# A nanobody against a MarR-type protein, substitution by substitution

A methionine, its flexible sulfur-bearing side chain lying near a tyrosine and an isoleucine, marks this binding site. The target is an HTH marR-type domain-containing protein from Spirochaetaceae, possibly one domain of a longer chain, and the binder is a 112-residue nanobody. None of these nanobodies has been made or assayed, so every structure and binding effect is a prediction.

Target sequence: MFKLDDCVYYMATLGLKKVTDTYNKTFIKYGATRVQWIALYYIKKSQGIRQMDLADMMESQETTIARLINRMEKNRLIEKQHDPQDGRAVKLYCTDQGNELFKELLPVCKNFFKNITTDISKEDLDTFKNVLDKLVENSMNHLI

Starting nanobody: EVQLVESGGGLVQAGGSLRLSCVASGISFSFFYAAWYRQPPGNERDWVATIRLGITIYADSVKGRFTVSRDNAKNTLYLQMNSLEPEDTATYYCWDGLRDIWGQGTLVTVSS

Co-folded model of the target and the binder:
């Protein structure tokens, strides 16, 4: 008999949504959002990343990322560099203020990760990452 | 305990191609979030390419010439470098983003 709750994928999505909701709340007292942190992280690690590529990395619509980036630029956390030949070719860089916020939020992120992995071994976490990656690969292969 | 070892660097003439490999040691390793960086002589380390969950992104200076890929069965990350230019001369580093670990680097020299 089929049971939706026996599906590893489905149960994982429900569980991770609860974790994501808690993660979102973690940044509130620092005047930041989870999505700002994630965007800042990818821009910091990939200076010059195109805005469209950032949207792909964040699994978000280009328009949603554009609004986020505009807010972050107005708050002087990032800088845009436009390609004069292609107005949609926007490259992103961290400012000094963005780097300072990154330094403030990084331990917040590390502490959150530490807390949610309490009593979970490194081996189990590595296995989970590998299983997730394989699920993604398998799903993409079956679309062909 | 996980170590990253780059290989495949060397001397190549401009216009040539080179394939770098980064092999990971350790049980149950997968390149889930990984990247290549390069450090030109006397300069800062620059981002080159990233792979995450099948998504690949590239710095503008290498887009269309370089391809990042992985083979999880071999715990290996690749960087295929085509149409090499003298400006591509650098030590190339593999990075695993989930564990924040770096390889030792492999030197690529592109001559005119």
């Amino acid at each position: 008999m089929f049971k939706l709750d026996d599906c590893v994928y489905y149960m994982a999505t429900l569980g991770l949504k609860k974790v994501t909701d808690t993660y979102n709340k973690t940044f509130i007292k620092y005047g930041a959002t989870r999505v700002q942190w994630i965007a800042l992280y990818y821009i910091k690690k990939s200076q010059g990343i195109r805005q469209m590529d950032l949207a792909d990395m964040m699994e978000s619509q280009e328009t949603t990322i554009a609004r986020l980036i505009n807010r972050m630029e107005k708050n002087r956390l990032i800088e845009k560099q436009h390609d004069p030949q292609d107005g949609r070719a926007v490259k992103l860089y961290c400012t000094d203020q963005g780097n300072e916020l990154f330094k403030e939020l990084l331990p917040v992120c590390k502490n959150f990760f530490k807390n949610i992995t309490t009593d979970i071994s490194k081996e189990d976490l590595d296995t989970f990452k590998n299983v997730l990656d394989k699920l993604v690969e398998n799903s993409m292969n079956h679309l062909i | 305990e996980v170590q990253l070892v780059e290989s495949g660097g060397g001397l190549v003439q401009a216009g040539g191609s080179l394939r770098l490999s980064c092999v990971a040691s350790g049980i149950s390793f997968s390149f889930f979030y990984a990247a290549w960086y390069r450090q030109p002589p006397g300069n800062e380390r620059d981002w080159v390419a990233t792979i995450r969950l099948g998504i690949t992104i590239y710095a503008d200076s290498v887009k269309g010439r370089f391809t990042v890929s992985r083979d999880n069965a071999k715990n290996t990350l690749y960087l295929q470098m085509n149409s090499l230019e003298p400006e591509d001369t650098a030590t190339y580093y593999c990075w695993d983003g989930l564990r924040d670990i770096w390889g030792q680097g492999t030197l690529v020299t592109v001559s005119s």

Numbering runs sequentially along each chain rather than by an antibody scheme. At the outset, the binder's CDR2 loop covers that methionine, the target's Met57. CDR1 reaches the target's Tyr41 and Tyr42 and a helical stretch around Asp133, while CDR3 meets the same stretch at Asp126 and Lys129. Framework residues also make contacts.

Each candidate is built from, and compared with, the baseline, meaning the best design so far.

## CDR2 over the target's Met57

The first candidate carries I55V, and computed binding goes up. The binder's Ile55 rests against the target's Asp56 and Met57, and valine, one carbon smaller, touches the same pair. The only new contact brings the binder's Asp60 near the target's like-charged Asp83, so the contacts do not explain the gain. Val55 enters the baseline.

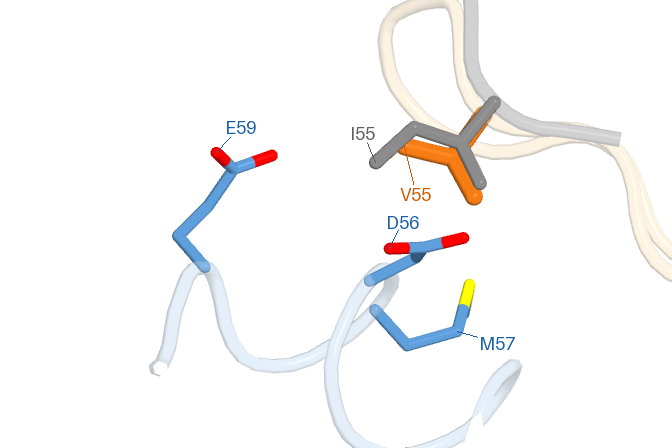
I55V beside the target's Asp56, Met57 and Glu59, with the old side chain in gray, the new one in orange and target residues in blue. Here and below, any dashes link polar atoms that lie close in one sampled model; the text follows the consensus of the predictions, so the two can differ.

With R52L, the nanobody is more likely to bind, by the model. In the baseline, the binder's Arg52 lies against the target's Met57 and hydrogen-bonds to its backbone. Leucine gives up that bond but touches both Met57 and Tyr42, and the binder's Ser28 gains a hydrogen bond to the target's Asn130. A compact, uncharged side chain probably suits this largely nonpolar patch better than a long, charged one. Leu52 is kept.

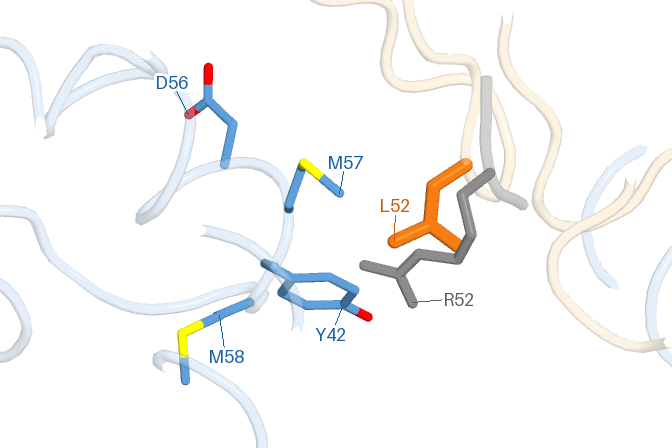
R52L with the target's Tyr42, Asp56, Met57 and Met58.

Next come T50N and L52V together, and computed binding falls sharply. The binder's Thr50 only grazes the target's Ser46 and Met57, whereas asparagine hydrogen-bonds to the first and leans on the second. Valine at 52, however, scarcely reaches Tyr42 or Met57, and the binder's Leu53 loses the target's Val136. Lost packing may outweigh the new bond, though the two substitutions cannot be judged separately. Neither is kept.

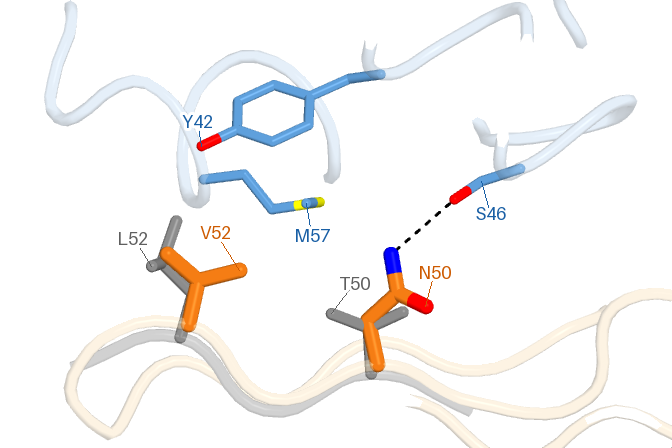
T50N and L52V with the target's Tyr42, Ser46 and Met57.

## The aromatic contacts of CDR1 and CDR2

F32W leaves computed binding about where it was. The binder's Phe32 sits against the target's Leu132, and the larger tryptophan finds no additional partner, while the binder's Leu53 slips off the target's Val136. Extra ring area appears to offer nothing here, and Phe32 stays.

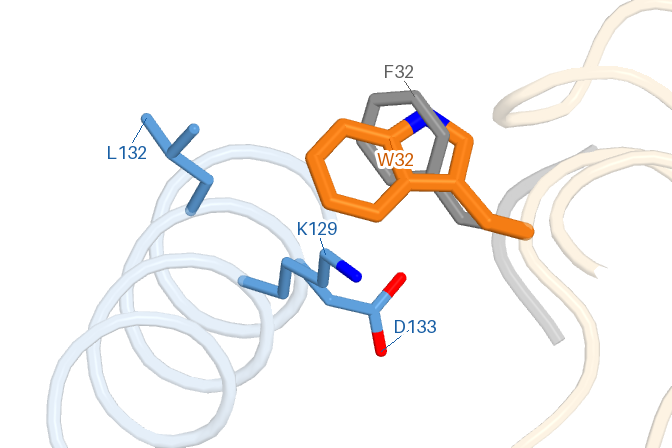
F32W near the target's Lys129, Leu132 and Asp133.

The candidate with L52I is less likely to bind, by the model. Both isomers touch the target's Tyr42 and Met57, so the contacts alone do not account for the difference. Isoleucine, like valine, branches at the carbon next to the backbone, and leucine's more distant branch may fit the patch better. The baseline keeps Leu52.

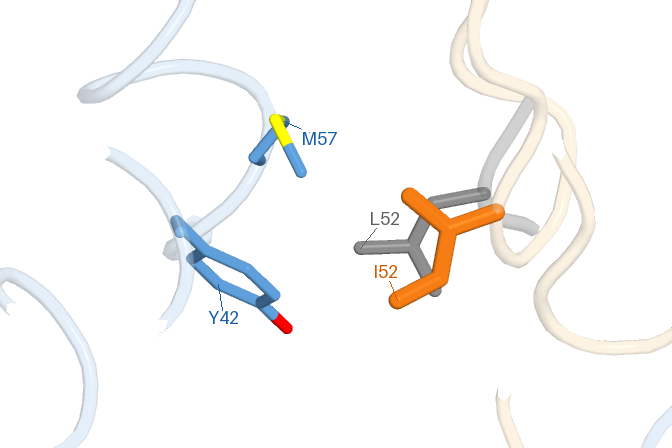
L52I against the target's Tyr42 and Met57.

## The edges of the interface

Pairing L98D with R99Y in CDR3 makes no real difference to computed binding. At binder position 98, a nonpolar contact with the target's Lys129 becomes a salt bridge. At 99, arginine's salt bridge to the target's Asp126 becomes a tyrosine hydrogen bond, with added packing against Lys122. Meanwhile, the binder's Ser28 and Ser30 lose their hydrogen bonds to the target's Asn130 and Asp133. The exchanges may simply balance, and the pair is not adopted.

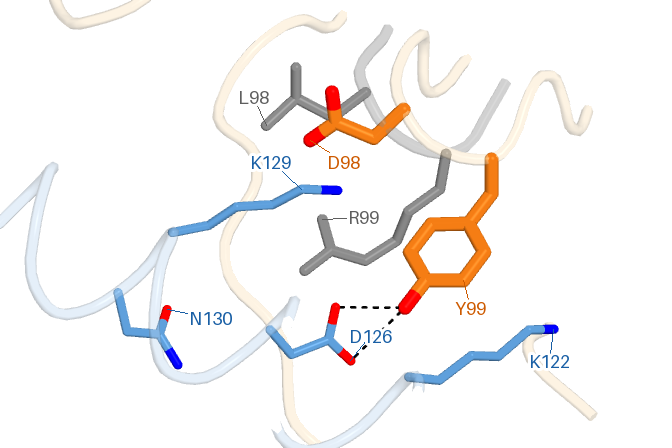
L98D and R99Y with the target's Lys122, Asp126, Lys129 and Asn130.

With S28T and F29I in CDR1, the nanobody is about as likely to bind as before, by the model. The binder's Ser28 hydrogen-bonds to the target's Asn130 and Phe29 brushes it, but neither replacement holds a lasting contact. The binder's Ser30 and Phe32 also let go of the target's Asp133 and Leu132. These CDR1 contacts thus seem to contribute little, perhaps because water competes well for exposed hydrogen bonds. The baseline stands.

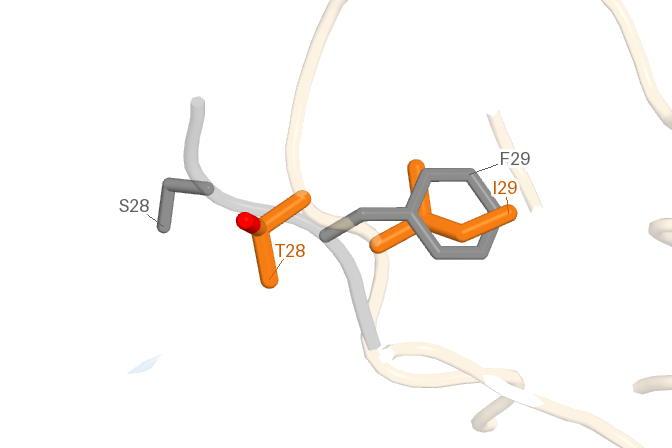
S28T and F29I, with the old binder laid onto the new pose and no target residue close enough to draw.

Computed binding also holds level for Y58H. The binder's Tyr58 makes only glancing contact with the target's Asp53, and histidine has no consistent partner. The contact between the binder's Leu53 and the target's Val136 disappears again, without evident cost. Position 58 looks peripheral and remains tyrosine.

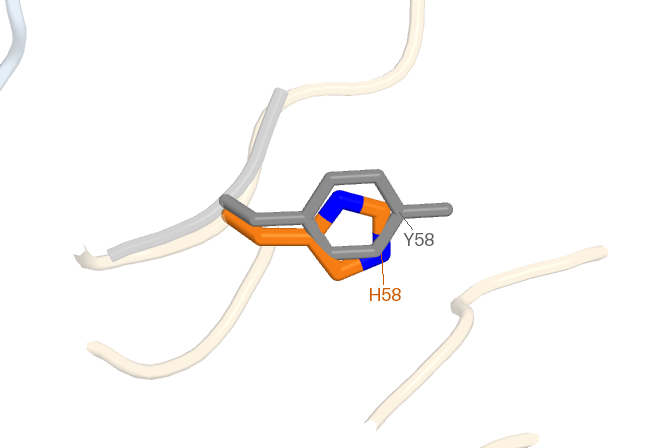
Y58H, with no target residue near enough to be drawn.

Combining F32I with R99E raises computed binding. At binder position 32, phenylalanine's contact with the target's Leu132 gives way to isoleucine lying against Lys129 and Asp133. The charge reversal at 99 trades a salt bridge with the target's Asp126 for one with Lys122, although the glutamate remains near Asp126, a like charge. The hydrogen bonds from the binder's Ser28 and Ser30 are lost. The gain could come from the new packing, the new charge pair or both, and the two substitutions enter the baseline together.

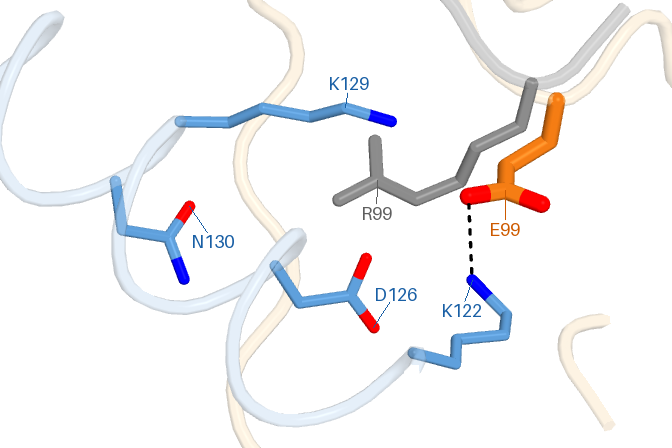
R99E among the target's Lys122, Asp126, Lys129 and Asn130.

## CDR2 between the target's Ile49 and Tyr42

I57L sends computed binding down. The binder's Ile57 spans the target's Ile49, Asp53 and Met57, while leucine reaches only the last two. The binder's Val55 and Asp60 also lose their packing against the target's Asp56 and Lys91, respectively. Isoleucine's shape seems the better fit here, the reverse of position 52, so the two isomers should not be treated as interchangeable. Ile57 stays.

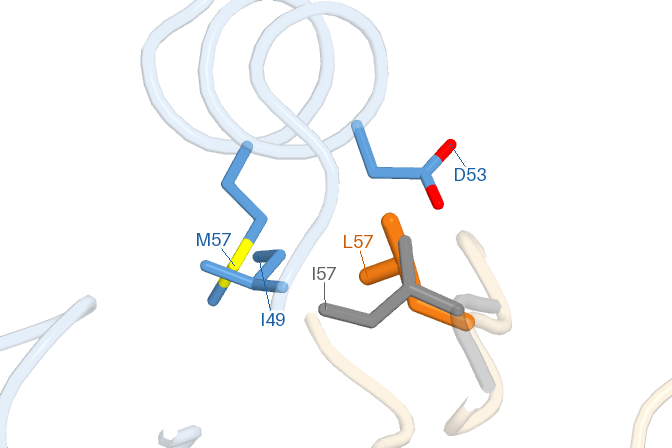
I57L with the target's Ile49, Asp53 and Met57.

For L52N, computed binding is essentially unchanged. Asparagine replaces leucine's packing against the target's Tyr42 with a hydrogen bond and still touches Met57, which the binder's Thr50 and Val55 now also contact. Asparagine is close to leucine in size and branches at the same carbon, suggesting that an uncharged side chain of this shape can be either polar or nonpolar. Leu52 remains in the baseline.

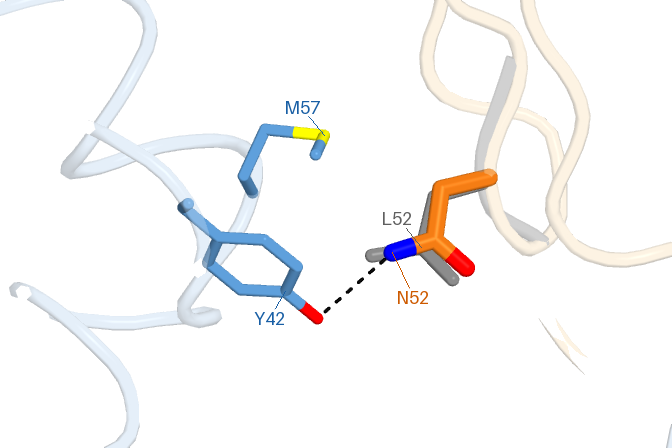
L52N beside the target's Tyr42 and Met57.

A candidate with I32Y and L52R is less likely to bind, by the model. Tyrosine at binder position 32 gives up isoleucine's contacts with the target's Lys129 and Asp133 and forms no stable ones of its own. Arginine at 52 leaves the target's Tyr42, though it touches Met57, hydrogen-bonds to its backbone and adds a salt bridge with Glu59. The result agrees with the earlier preference for leucine over arginine, but Tyr32 may share the responsibility. Both are set aside.

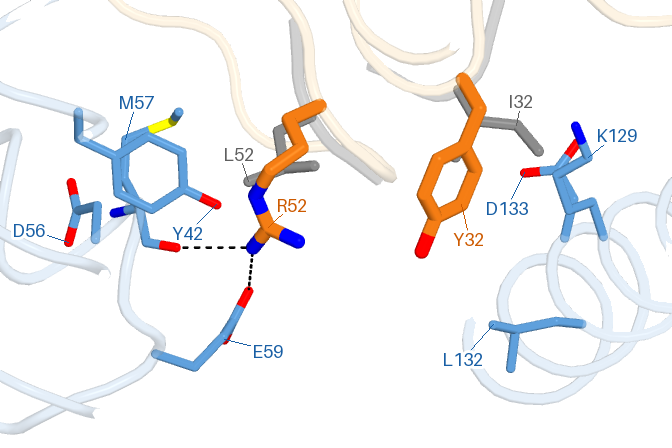
I32Y and L52R with the target's Tyr42, Met57, Glu59, Lys129 and Asp133.

## Around the target's Tyr41, Tyr42 and Met57

Y33K together with L98V lowers computed binding steeply. The ring of the binder's Tyr33 lies against the target's Tyr41 and Tyr42, whereas lysine offers only a hydrogen bond to Tyr42. Valine at 98 firms up a marginal contact with the target's Lys129.

The nanobody also shifts on the target. Its Trp47 leaves the target's Ser46 and Ile49, and its Tyr37 trades a hydrogen bond to the backbone of Lys45 for contact with Ser46. The binder's Arg45 now hydrogen-bonds to the target's Lys45 and Ser46. Losing the ring plausibly causes the shift, though this pair cannot establish that. The baseline is unchanged.

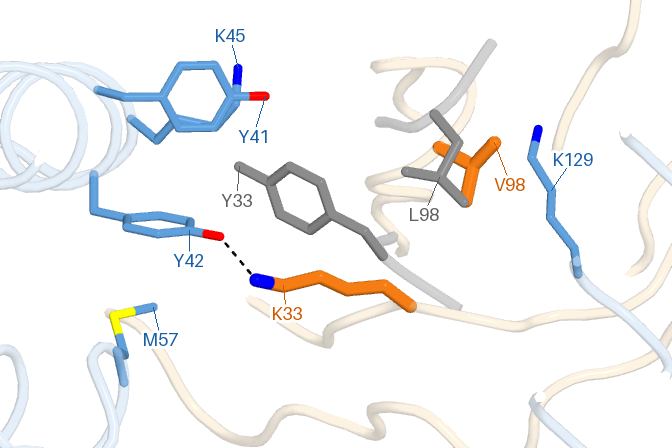
Y33K and L98V with the target's Tyr41, Tyr42, Lys45, Met57 and Lys129.

With L53F and W95E, the nanobody is far less likely to bind, by the model. Locally, both look reasonable. Phenylalanine at binder position 53 turns faint contacts into packing against the target's Leu132 and Val136, and glutamate at 95 forms a salt bridge with the target's Lys45, where tryptophan had rested. The binder's Ser30 and Thr50 gain contacts too, but its Tyr33 loses both target tyrosines. One possible reading is that the bulky Trp95 helps hold Tyr33 in place. Neither substitution is carried forward.

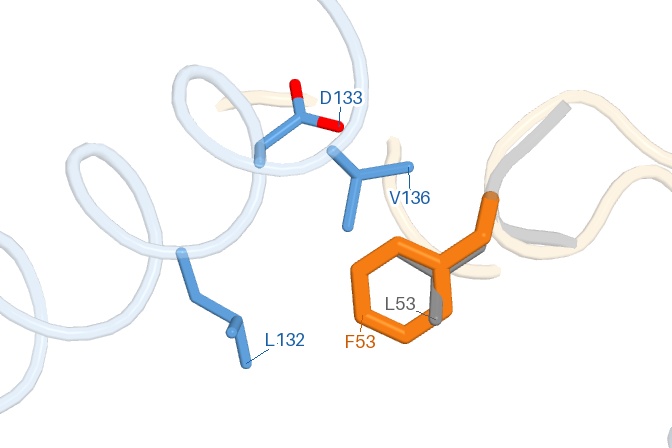
L53F near the target's Leu132, Asp133 and Val136.

Computed binding drops heavily when S28F is paired with L52D. The binder's Ser28 has no regular partner in the baseline, while Leu52 touches the target's Tyr42 and Met57. The candidate cannot be placed reliably on the target, so there are no new contacts to interpret. Since asparagine is tolerated at 52, aspartate's charge is a suspect, but so is the added bulk at 28. The pair is dropped.

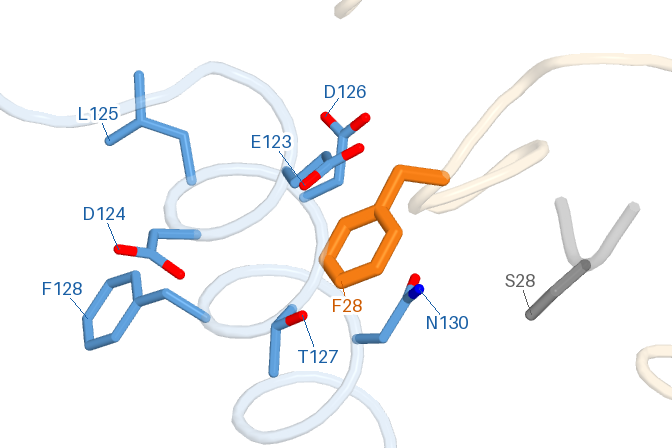
S28F, with the variant laid onto the earlier design's pose, near the target's Asp126, Thr127 and Asn130.

The combination of Y33M and Y58R is much less likely to bind, by the model. Methionine at binder position 33 loses the target's Tyr41 and only skims Tyr42. Arginine at 58 swaps a faint contact with the target's Asp53 for an equally faint one with Asp56, and the binder's Lys63 loses its salt bridge to Asp53. A flexible chain may be a poor stand-in for a flat ring, although Arg58 could contribute to the loss. The baseline keeps both tyrosines.

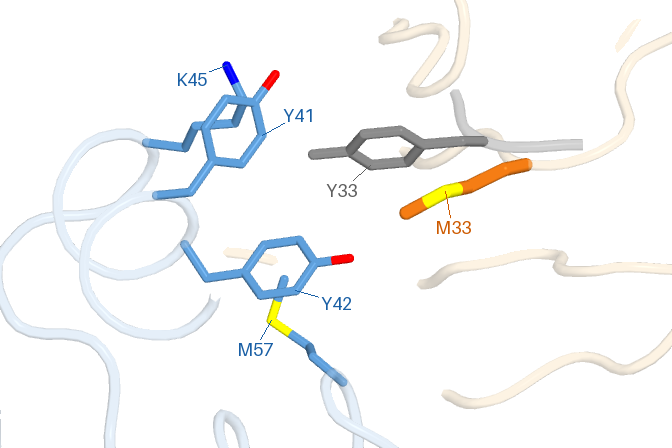
Y33M with the target's Tyr41, Tyr42, Lys45 and Met57.

V55G brings a large fall in computed binding. The binder's Val55 rests against the target's Asp56, and with glycine the model finds no dependable placement for the nanobody. Although trimming isoleucine to valine was favorable, removing the side chain altogether probably sacrifices packing and loosens the loop. Val55 stays.

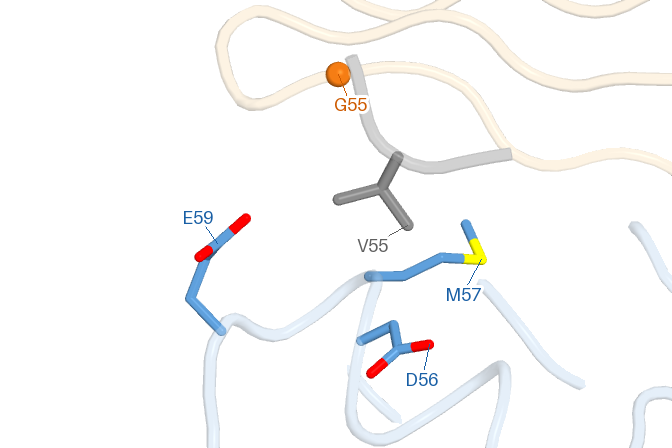
V55G near the target's Asp56, Met57 and Glu59.

With Y33V alone, computed binding plunges. The binder's Tyr33 contacts the target's Tyr41 and Tyr42, but the valine candidate has no trustworthy bound arrangement. This substitution isolates position 33 and supports the inference from the lysine and methionine candidates that a broad aromatic side chain anchors the interface. Tyr33 is retained.

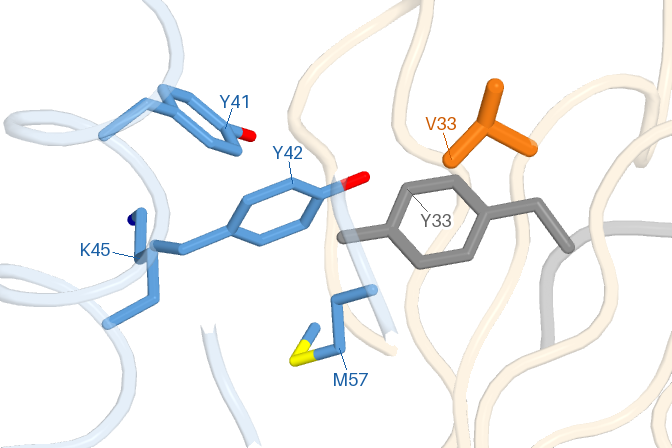
Y33V with the target's Tyr41, Tyr42, Lys45 and Met57.

## The interface as a whole

The best design carries F32I, R52L, I55V and R99E. It is far more likely to bind than the starting nanobody, by the model, and its interface is predicted with confidence.

Final nanobody: EVQLVESGGGLVQAGGSLRLSCVASGISFSFIYAAWYRQPPGNERDWVATILLGVTIYADSVKGRFTVSRDNAKNTLYLQMNSLEPEDTATYYCWDGLEDIWGQGTLVTVSS

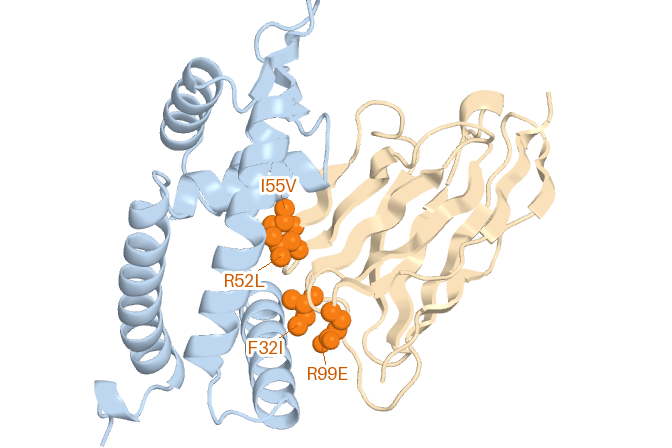
The whole final complex, with the target in pale blue, the binder in pale orange and side chains that differ from the start as orange spheres.

The predictions favor a binder that covers the target's Tyr41, Tyr42 and Met57 with closely fitted, uncharged side chains. That means tyrosine at binder position 33, leucine or the similarly shaped asparagine at 52, valine at 55, and isoleucine at 57, where it also reaches the target's Ile49. Trp95 against the target's Lys45 seems worth preserving, though it was never changed alone. Along the neighboring helical stretch, the binder's Ile32 and Glu99 are favored as a pair, meeting the target's Lys129, Asp133 and Lys122.

The framework completes the modelled interface, although its contributions were not probed directly. The binder's Tyr37 hydrogen-bonds to the backbone of the target's Lys45, and Trp47 covers Ser46 and Ile49. Salt bridges join the binder's Asp60 to the target's Arg50 and Lys91, its Lys63 to Asp53, and its Arg70 to Asp133.

The CDR1 hydrogen bonds from binder positions 28 and 30 appear dispensable. The predictions weigh against removing the ring at 33, using glycine at 55 or leucine at 57, and placing a charged or beta-branched side chain at 52. They also give little reason to trade well-fitted packing for an extra hydrogen bond or salt bridge.